# How a helical minibinder reads the basic helix of ribosomal protein bS20

## The basic face of the target

The binder covers one long, strongly basic face of its target, the small ribosomal subunit protein bS20 from Candidatus Jorgensenbacteria. Most of that face is a single helix studded with arginines and lysines, with small and greasy residues between them; a short loop further along the chain completes the site. In nature bS20 binds ribosomal RNA, which fits so much positive charge.

Target sequence: MPRTKTAKKALRQNVRRRKQNLGRKKQLRDALKTYRAALAAGKKDEARAALPRVYQTLDKLAKVHILKRGKAKRMKSRMAKKINPR

The starting design is a 92-residue minibinder.

Starting binder sequence: SSEEEKETFAELKKAIAKVKANPDKYDEFDIVTISEMAEDLPDDAESAALLKDLAELDEELAKSDKYSKEDKKDLKENAKLANALADEIAAQ

Folding the sequences together gives this model.
């Protein structure tokens, strides 16, 4: 059994995880851009349609500890209020 | 192949030197890409030494306020793994 591959496998897994986390950060940035662009254009229905994607990316970042859960919760609340004011 | 491995070695060595000379010029994606190149190194003494150089770079970058606490943890883990791989190669 080749034990010389243990560190190589762990290195590959570490790199893969780091690339996934970078991708998640980019996905959040892109989702926020879509939401904000729709709001700026006055297209509230399109902004509302963009929220599930933003929520999904915020929750994922919080789950992997890139973003604090309290911050994710506050961001969701603020975005929902902008398209569904009371 | 041997030619592709020699190209990877030369490219990685050059990339490590560039980042060490001007670390503020490179972002987290650049650093992850450098780490990825190390996966394709051959199992020889020169590559083991280069892995030690990579580990040293990772540790130096982890001292920078540029990176988040989580990113610093990833850099330190990569340094540990690069050192371990270098040691495994040297033991053969």
């Amino acid at each position: 059994m080749p034990r010389t591959k243990t560190a190589k496998k762990a290195l590959r897994q570490n790199v893969r995880r780091r690339k996934q986390n970078l991708g998640r950060k980019k996905q959040l940035r892109d989702a926020l851009k879509t939401y904000r662009a729709a709001l700026a254009a006055g297209k509230k229905d399109e902004a509302r349609a963009a929220l599930p994607r933003v929520y999904q990316t915020l929750d994922k970042l919080a789950k992997v500890h890139i973003l604090k859960r309290g911050k994710a919760k506050r961001m969701k609340s603020r975005m929902a209020k902008k398209i569904n004011p009371r | 192949s041997s030619e592709e491995e020699k190209e990877t070695f030369a490219e990685l060595k050059k990339a490590i030197a560039k980042v060490k000379a001007n670390p503020d010029k490179y972002d987290e994606f650049d650093i992850v890409t450098i780490s990825e190149m190390a996966e394709d190194l051959p199992d020889d003494a020169e590559s083991a030494a280069l892995l030690k150089d990579l580990a040293e770079l990772d540790e130096e970058l982890a001292k920078s306020d540029k990176y988040s606490k989580e990113d610093k943890k990833d850099l330190k883990e990569n340094a540990k793994l690069a050192n371990a791989l270098a040691d495994e190669i040297a033991a053969q």

Two binder helices do most of the work. Helix 2 carries E28, F29, V32, S35, E36 and E39, and lies along target residues from K8 to L22. Helix 4 carries D71, D74, L81, L85 and E88, and runs from K25 back towards T4. In the starting design, binder E36 formed a salt bridge with target K19, D71 with K25, and D74 with R17, while L81 and L85 packed against A7, K8, A10, L11 and N14. Every structure and every binding outcome below was computed, and nothing was measured in a laboratory.

## The two ends: T4 and L22

Trial 1 made the substitution E to I at position 88, near the end of binder helix 4. Predicted affinity was higher, and the change was carried forward. E88 had rested against target T4 and A7 without a charged partner; I88 packed on R3 and T4 instead. A likely reason is that a greasy side chain gains more from this packing than an unpaired glutamate does.

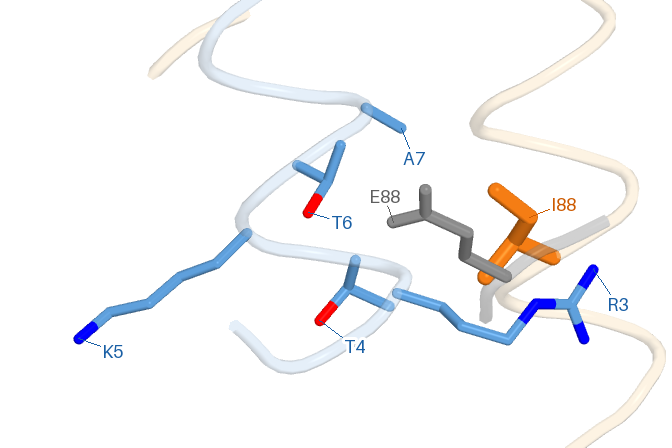
Close-up of E88I, with the old side chain in gray, the new one in orange, and target residues including R3, T4 and A7 in blue. In every panel, a dashed line is a polar contact in that particular model; the text follows the consensus of the predictions, so the two can differ.

Trial 2 tested F to Y at position 29, at the start of helix 2. Predicted binding was essentially unchanged, so the working design kept F29. The phenylalanine had only grazed target L22 and K26, and the tyrosine made a similarly slight contact with L22. With so little contact on either side, an added hydroxyl probably had little to act on.

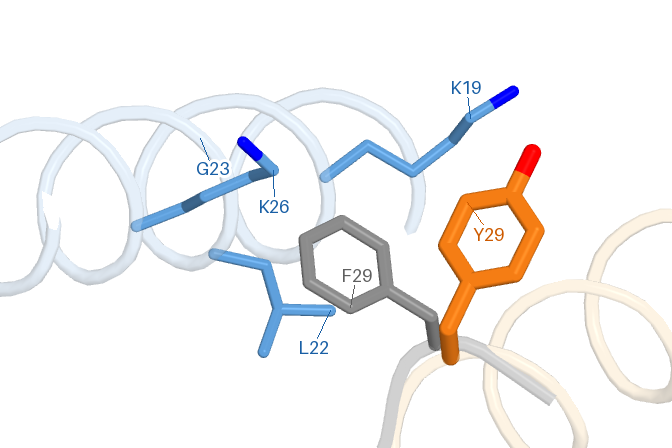
Close-up of F29Y, showing target residues L22 and K26 among those nearby.

Trial 3 combined V to L at position 32 with L to A at position 50. The pair was predicted to impair binding severely, and neither substitution was kept. V32 sat in the middle of helix 2 against target R18, K19 and L22, while L50, in helix 3, had no steady contact with the target. The altered binder was not placed reliably on bS20, so its contacts cannot be read, and the trial does not show which substitution did the harm.

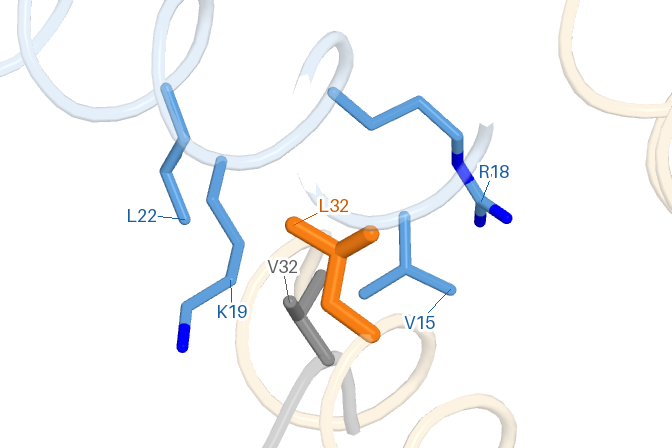
Close-up of V32L, with target residues R18, K19 and L22 among those drawn.

## L11, R12 and the loop at I66

Trial 4 changed E to I at position 39, near the end of helix 2. The predicted effect was positive, and I39 joined the working design. E39 had packed on target R12 but formed no salt bridge with it; I39 kept that contact and added L11. The gain plausibly reflects greasy contact with L11, and it came even though L81 no longer packed on N14.

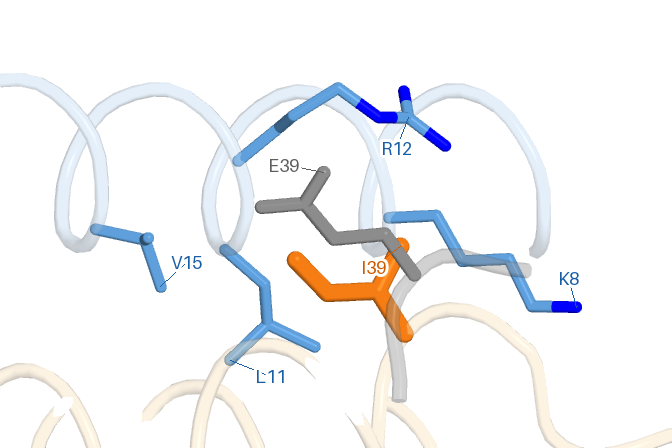
Close-up of E39I, with target residues L11 and R12 among those drawn.

Trial 5 paired D to E at position 71 with L to N at position 81, both in helix 4. Together they were predicted to strengthen binding, and both were carried forward. E71 kept the salt bridge to target K25 and also packed on I66, as its longer side chain may allow. N81 still packed on A10 and L11, as the leucine had. Nearby, E70 now touched I66, E77 formed a hydrogen bond to N14, and N78 packed on N14. The improvement belongs to the pair, since this trial did not separate them.

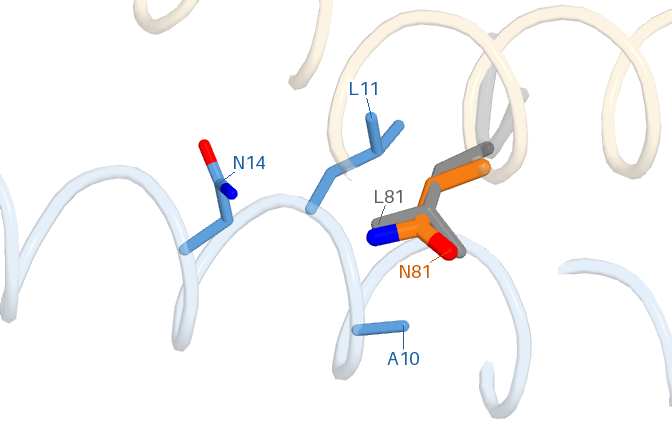
Close-up of L81N, showing target residues A10, L11 and N14.

Trial 6 shortened an acid, E to D at position 28 in helix 2. Predicted affinity stayed about the same, and E28 was retained. Both side chains packed on target L22 and formed a salt bridge with K25. Since the charge and both contacts survived, the lack of any clear change is unsurprising.

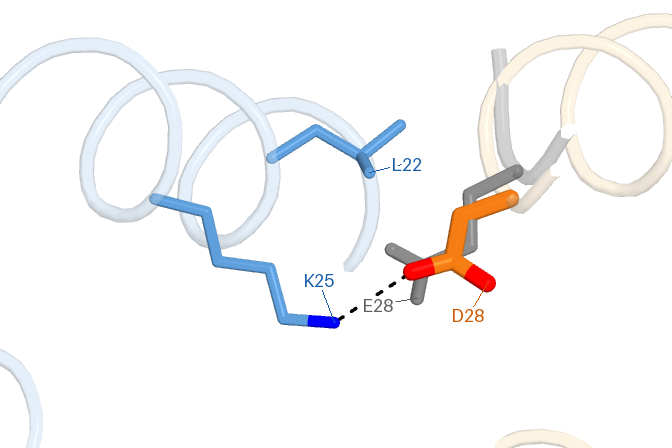
Close-up of E28D, with target residues L22 and K25.

Trial 7 joined F to M at position 29 with E to Q at position 70, the latter at the start of helix 4. Predicted binding was stronger, and the working design took both. Yet the listed contacts were the same before and after: residue 29 packed on target L22, and residue 70 on H65 and I66. The contacts therefore do not explain the gain, nor do they say which substitution mattered.

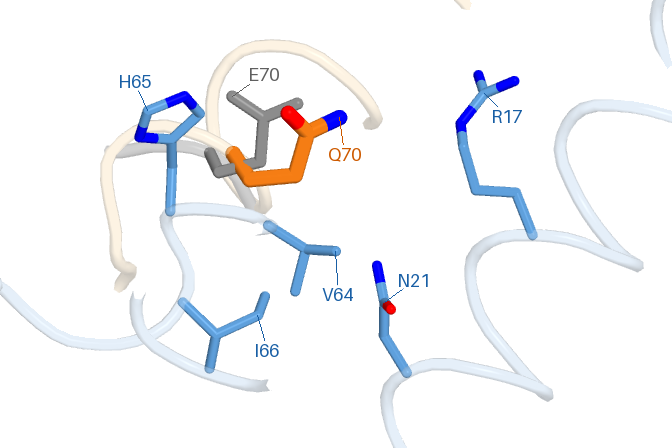
Close-up of E70Q, with target residues H65 and I66 among those drawn.

## The K8 contact and the R18 patch

Trial 8 combined L to S at position 41, in the loop after helix 2, with L to F at position 75 in helix 4. Predicted affinity was lower, and the working design stayed as it was. The backbone of L41 had formed a hydrogen bond to target K8; S41 lost it, though the backbone of I39 formed one instead. F75 packed on R18, which L75 had only grazed, but S35 lost its hydrogen bond to R18 and D74 its packing there. One possible reading is that the bulky ring disturbed polar contacts around R18, but the loop substitution may have contributed.

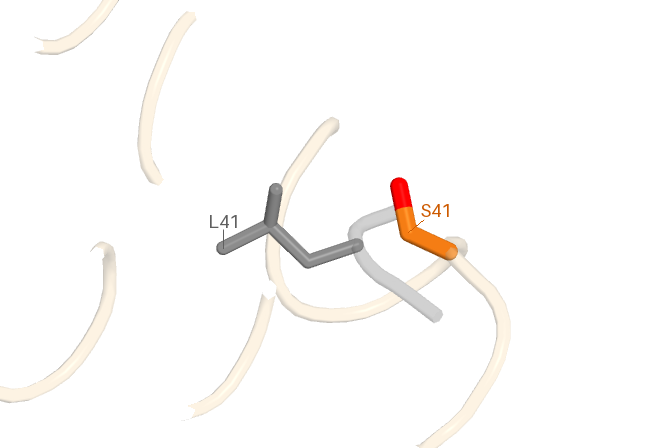
Close-up of L41S, with the old binder laid onto the new pose and no target residue close enough to be drawn.

Trial 9 brought E to K at position 7, in helix 1, together with I to M at position 31 in helix 2. The pair was predicted to improve binding and was carried forward. K7, like E7, had no steady contact with the target, and residue 31 only brushed R18 in either form. Elsewhere, the salt bridge of E28 moved from K25 to R18, and the side chain of N81 gained a hydrogen bond to the backbone of A10, while N78 let go of N14. Those shifts accompany the gain, but they do not clearly account for it or assign it to either substitution.

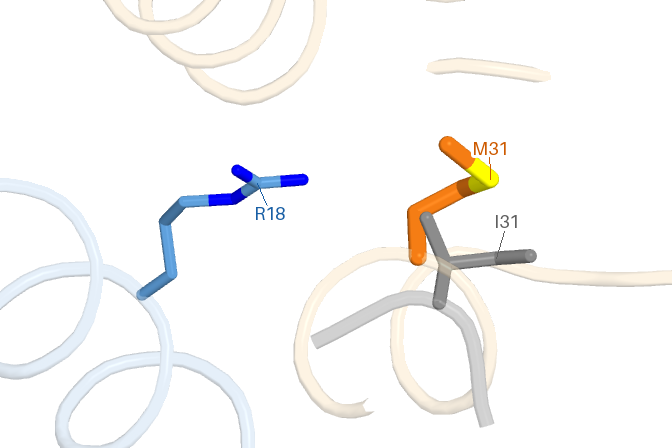
Close-up of I31M, with target residue R18.

Trial 10 replaced E with S at position 36 and Q with L at position 70. The predicted effect was strongly negative, and both were dropped. E36 had packed on target V15 and paired with K19, whereas S36 merely grazed both. L70 still packed on H65 and I66, but the backbone hydrogen bond between position 70 and H65 was gone, and S68 and E71 lost their hold on I66. Losing a charge beside K19 and weakening the loop contact could each have contributed; the trial cannot apportion the damage.

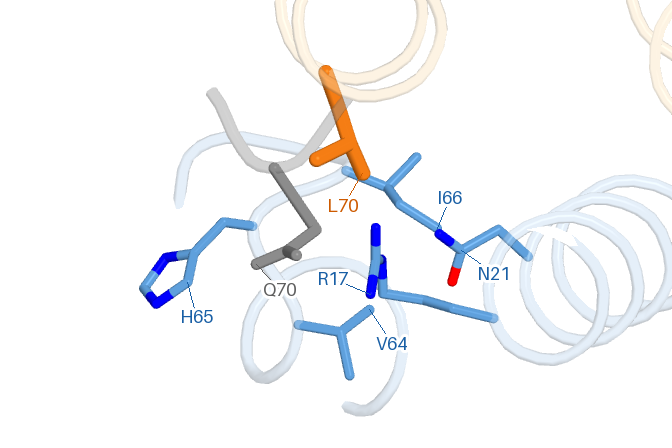
Close-up of Q70L, with target residues H65 and I66 among those drawn.

Trial 11 returned to position 28, this time with E to F. Predicted binding was far weaker, and the substitution was rejected. F28 still packed on target L22 and now on R18 too, but it could not form the salt bridge that E28 made with R18. Set beside the harmless change to aspartate, this suggests that negative charge matters here more than greasy surface. Some contacts with L22, H65 and I66 elsewhere were also lost.

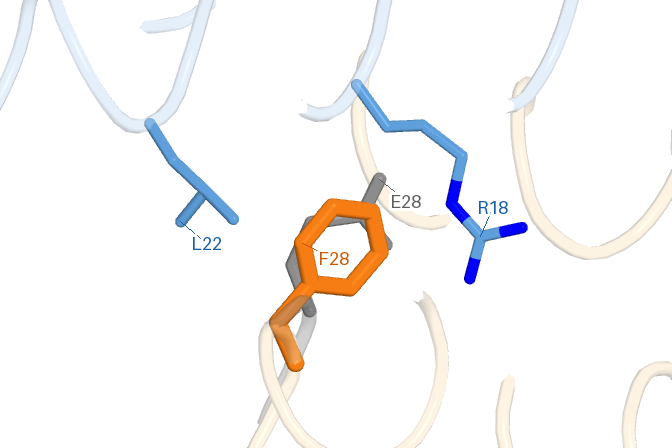
Close-up of E28F, with target residues R18 and L22.

Trial 12 put W in place of S at position 35, in the middle of helix 2. It was predicted to weaken binding greatly, and S35 stayed. The small serine had formed a hydrogen bond to target R18; the tryptophan packed on L11 and V15 instead. New salt bridges from D40 to R12 and from D58 to R18 did not rescue the design, while E36 lost V15 and D74 lost its packing on R18. The likely problem is sheer size, which a closely packed site may accommodate only by shifting its neighbors.

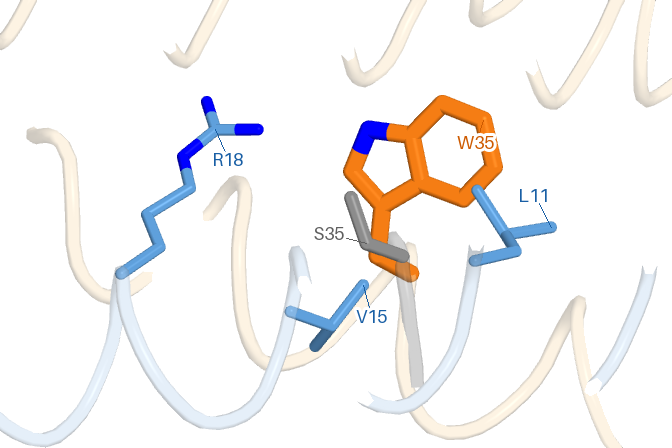
Close-up of S35W, with the old binder laid onto the new pose and target residues L11, V15 and R18.

## Along A10, N14 and R17

Trial 13 tested N to K at position 81, in helix 4. Predicted affinity fell, and N81 was retained. K81 still packed on target A10 and L11 but lost the side-chain hydrogen bond to the backbone of A10. Adding positive charge to a binder facing such a basic surface is also a plausible handicap.

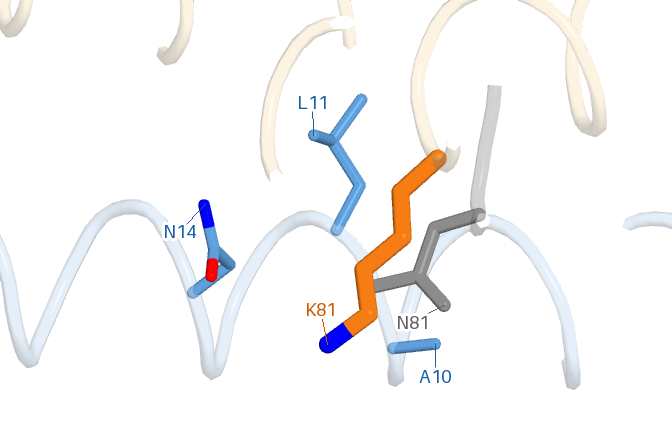
Close-up of N81K, showing target residues A10, L11 and N14.

Trial 14 made the near-equal-sized swap of D to N at position 74. The predicted loss was large, and the working design kept its aspartate. N74 preserved the backbone hydrogen bond to target N14 and the packing on R18, but the salt bridge with R17 disappeared. Because the two side chains are so alike in size, the missing negative charge is the simplest explanation.

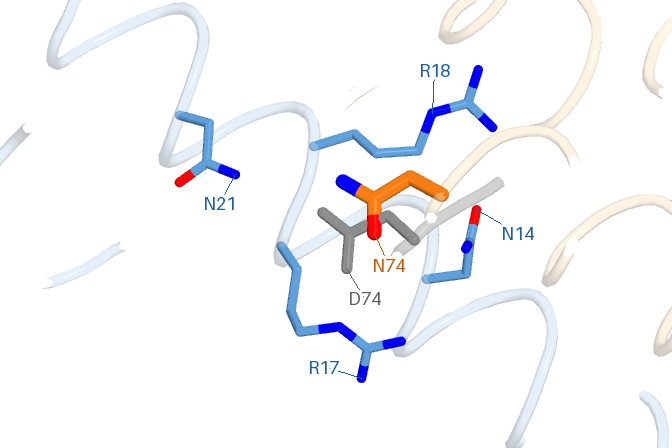
Close-up of D74N, with target residues N14, R17 and R18 among those drawn.

Trial 15 enlarged position 32 from V to W. Predicted binding was about the same, so V32 remained. The tryptophan kept the contacts with target R18, K19 and L22, and added packing on V15 and a side-chain hydrogen bond to its backbone. Meanwhile E36 lost its salt bridge with K19. The new contacts may simply have offset that loss.

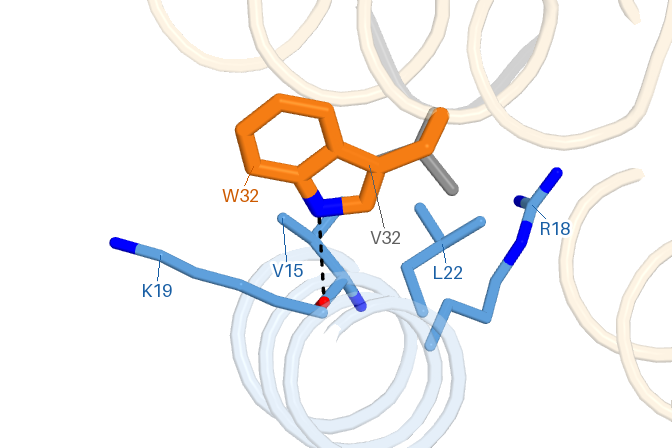
Close-up of V32W, with target residues V15, R18, K19 and L22.

Trial 16 changed N to L at position 81, restoring the residue found there at the start. Predicted binding was weaker, and N81 stayed in place. L81 packed on target A10, L11 and N14, one residue more than N81 did, but gave up the hydrogen bond to the backbone of A10. S35 also lost its hydrogen bond to R18, and E28 switched its salt bridge from R18 back to K25. The extra greasy contact apparently did not repay the lost polar ones.

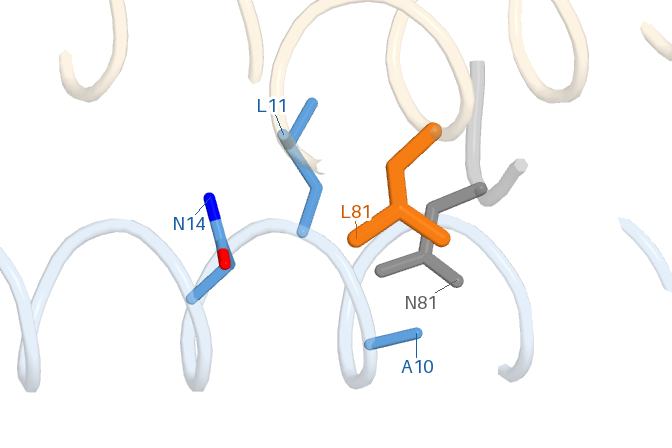
Close-up of N81L, showing target residues A10, L11 and N14.

## The resulting interface

The best design was the one reached in trial 9. It carries E7K, F29M, I31M, E39I, E70Q, D71E, L81N and E88I, and its predicted affinity is much higher than that of the starting design.

Best binder sequence: SSEEEKKTFAELKKAIAKVKANPDKYDEMDMVTISEMAIDLPDDAESAALLKDLAELDEELAKSDKYSKQEKKDLKENAKNANALADIIAAQ

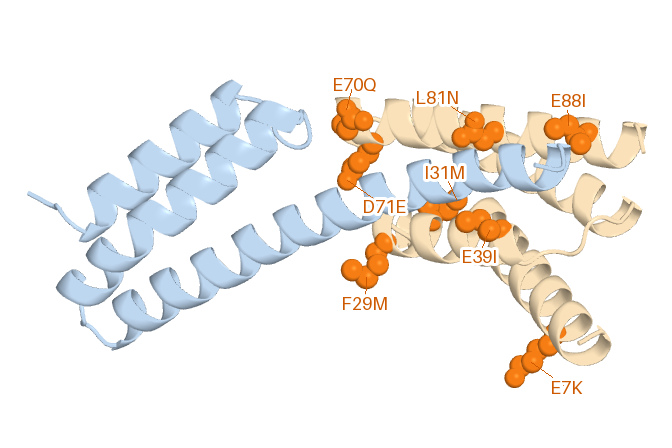
The whole complex, with the target in pale blue, the binder in pale orange, and the side chains that differ from the starting design as orange spheres.

## What this target wants from a binder

The predictions favor acids placed opposite the target's basic residues. Position 74 needs aspartate beside R17, since even asparagine cost a great deal. Position 28 accepts either acid near R18 and K25, but not phenylalanine. Glutamate at 71 reaches both K25 and I66, although its benefit was seen only together with L81N. Glutamate at 36 pairs with K19, but its importance is less certain: its replacement was tested only alongside another change, and the pairing was lost without clear cost when position 32 became tryptophan.

Greasy side chains are favored where an acid had no partner: isoleucine at 88 against R3 and T4, and at 39 against L11 and R12. At position 81, by contrast, the predictions favor asparagine, which can pack on A10 and L11 while also bonding to the backbone of A10; both lysine and leucine did worse in its place.

Size matters locally. Position 35 should stay small and polar beside R18, and tryptophan there is best avoided. Position 32 tolerates either valine or tryptophan, while leucine remains unresolved because it was tried only with L50A. Methionine at 29 and glutamine at 70 belong to a favorable pair, but their separate contributions are unknown, as are those of K7 and M31. The broad lesson is to match the basic residues with acids, fill the greasy gaps between them, and avoid trading a well-placed polar contact for bulk alone.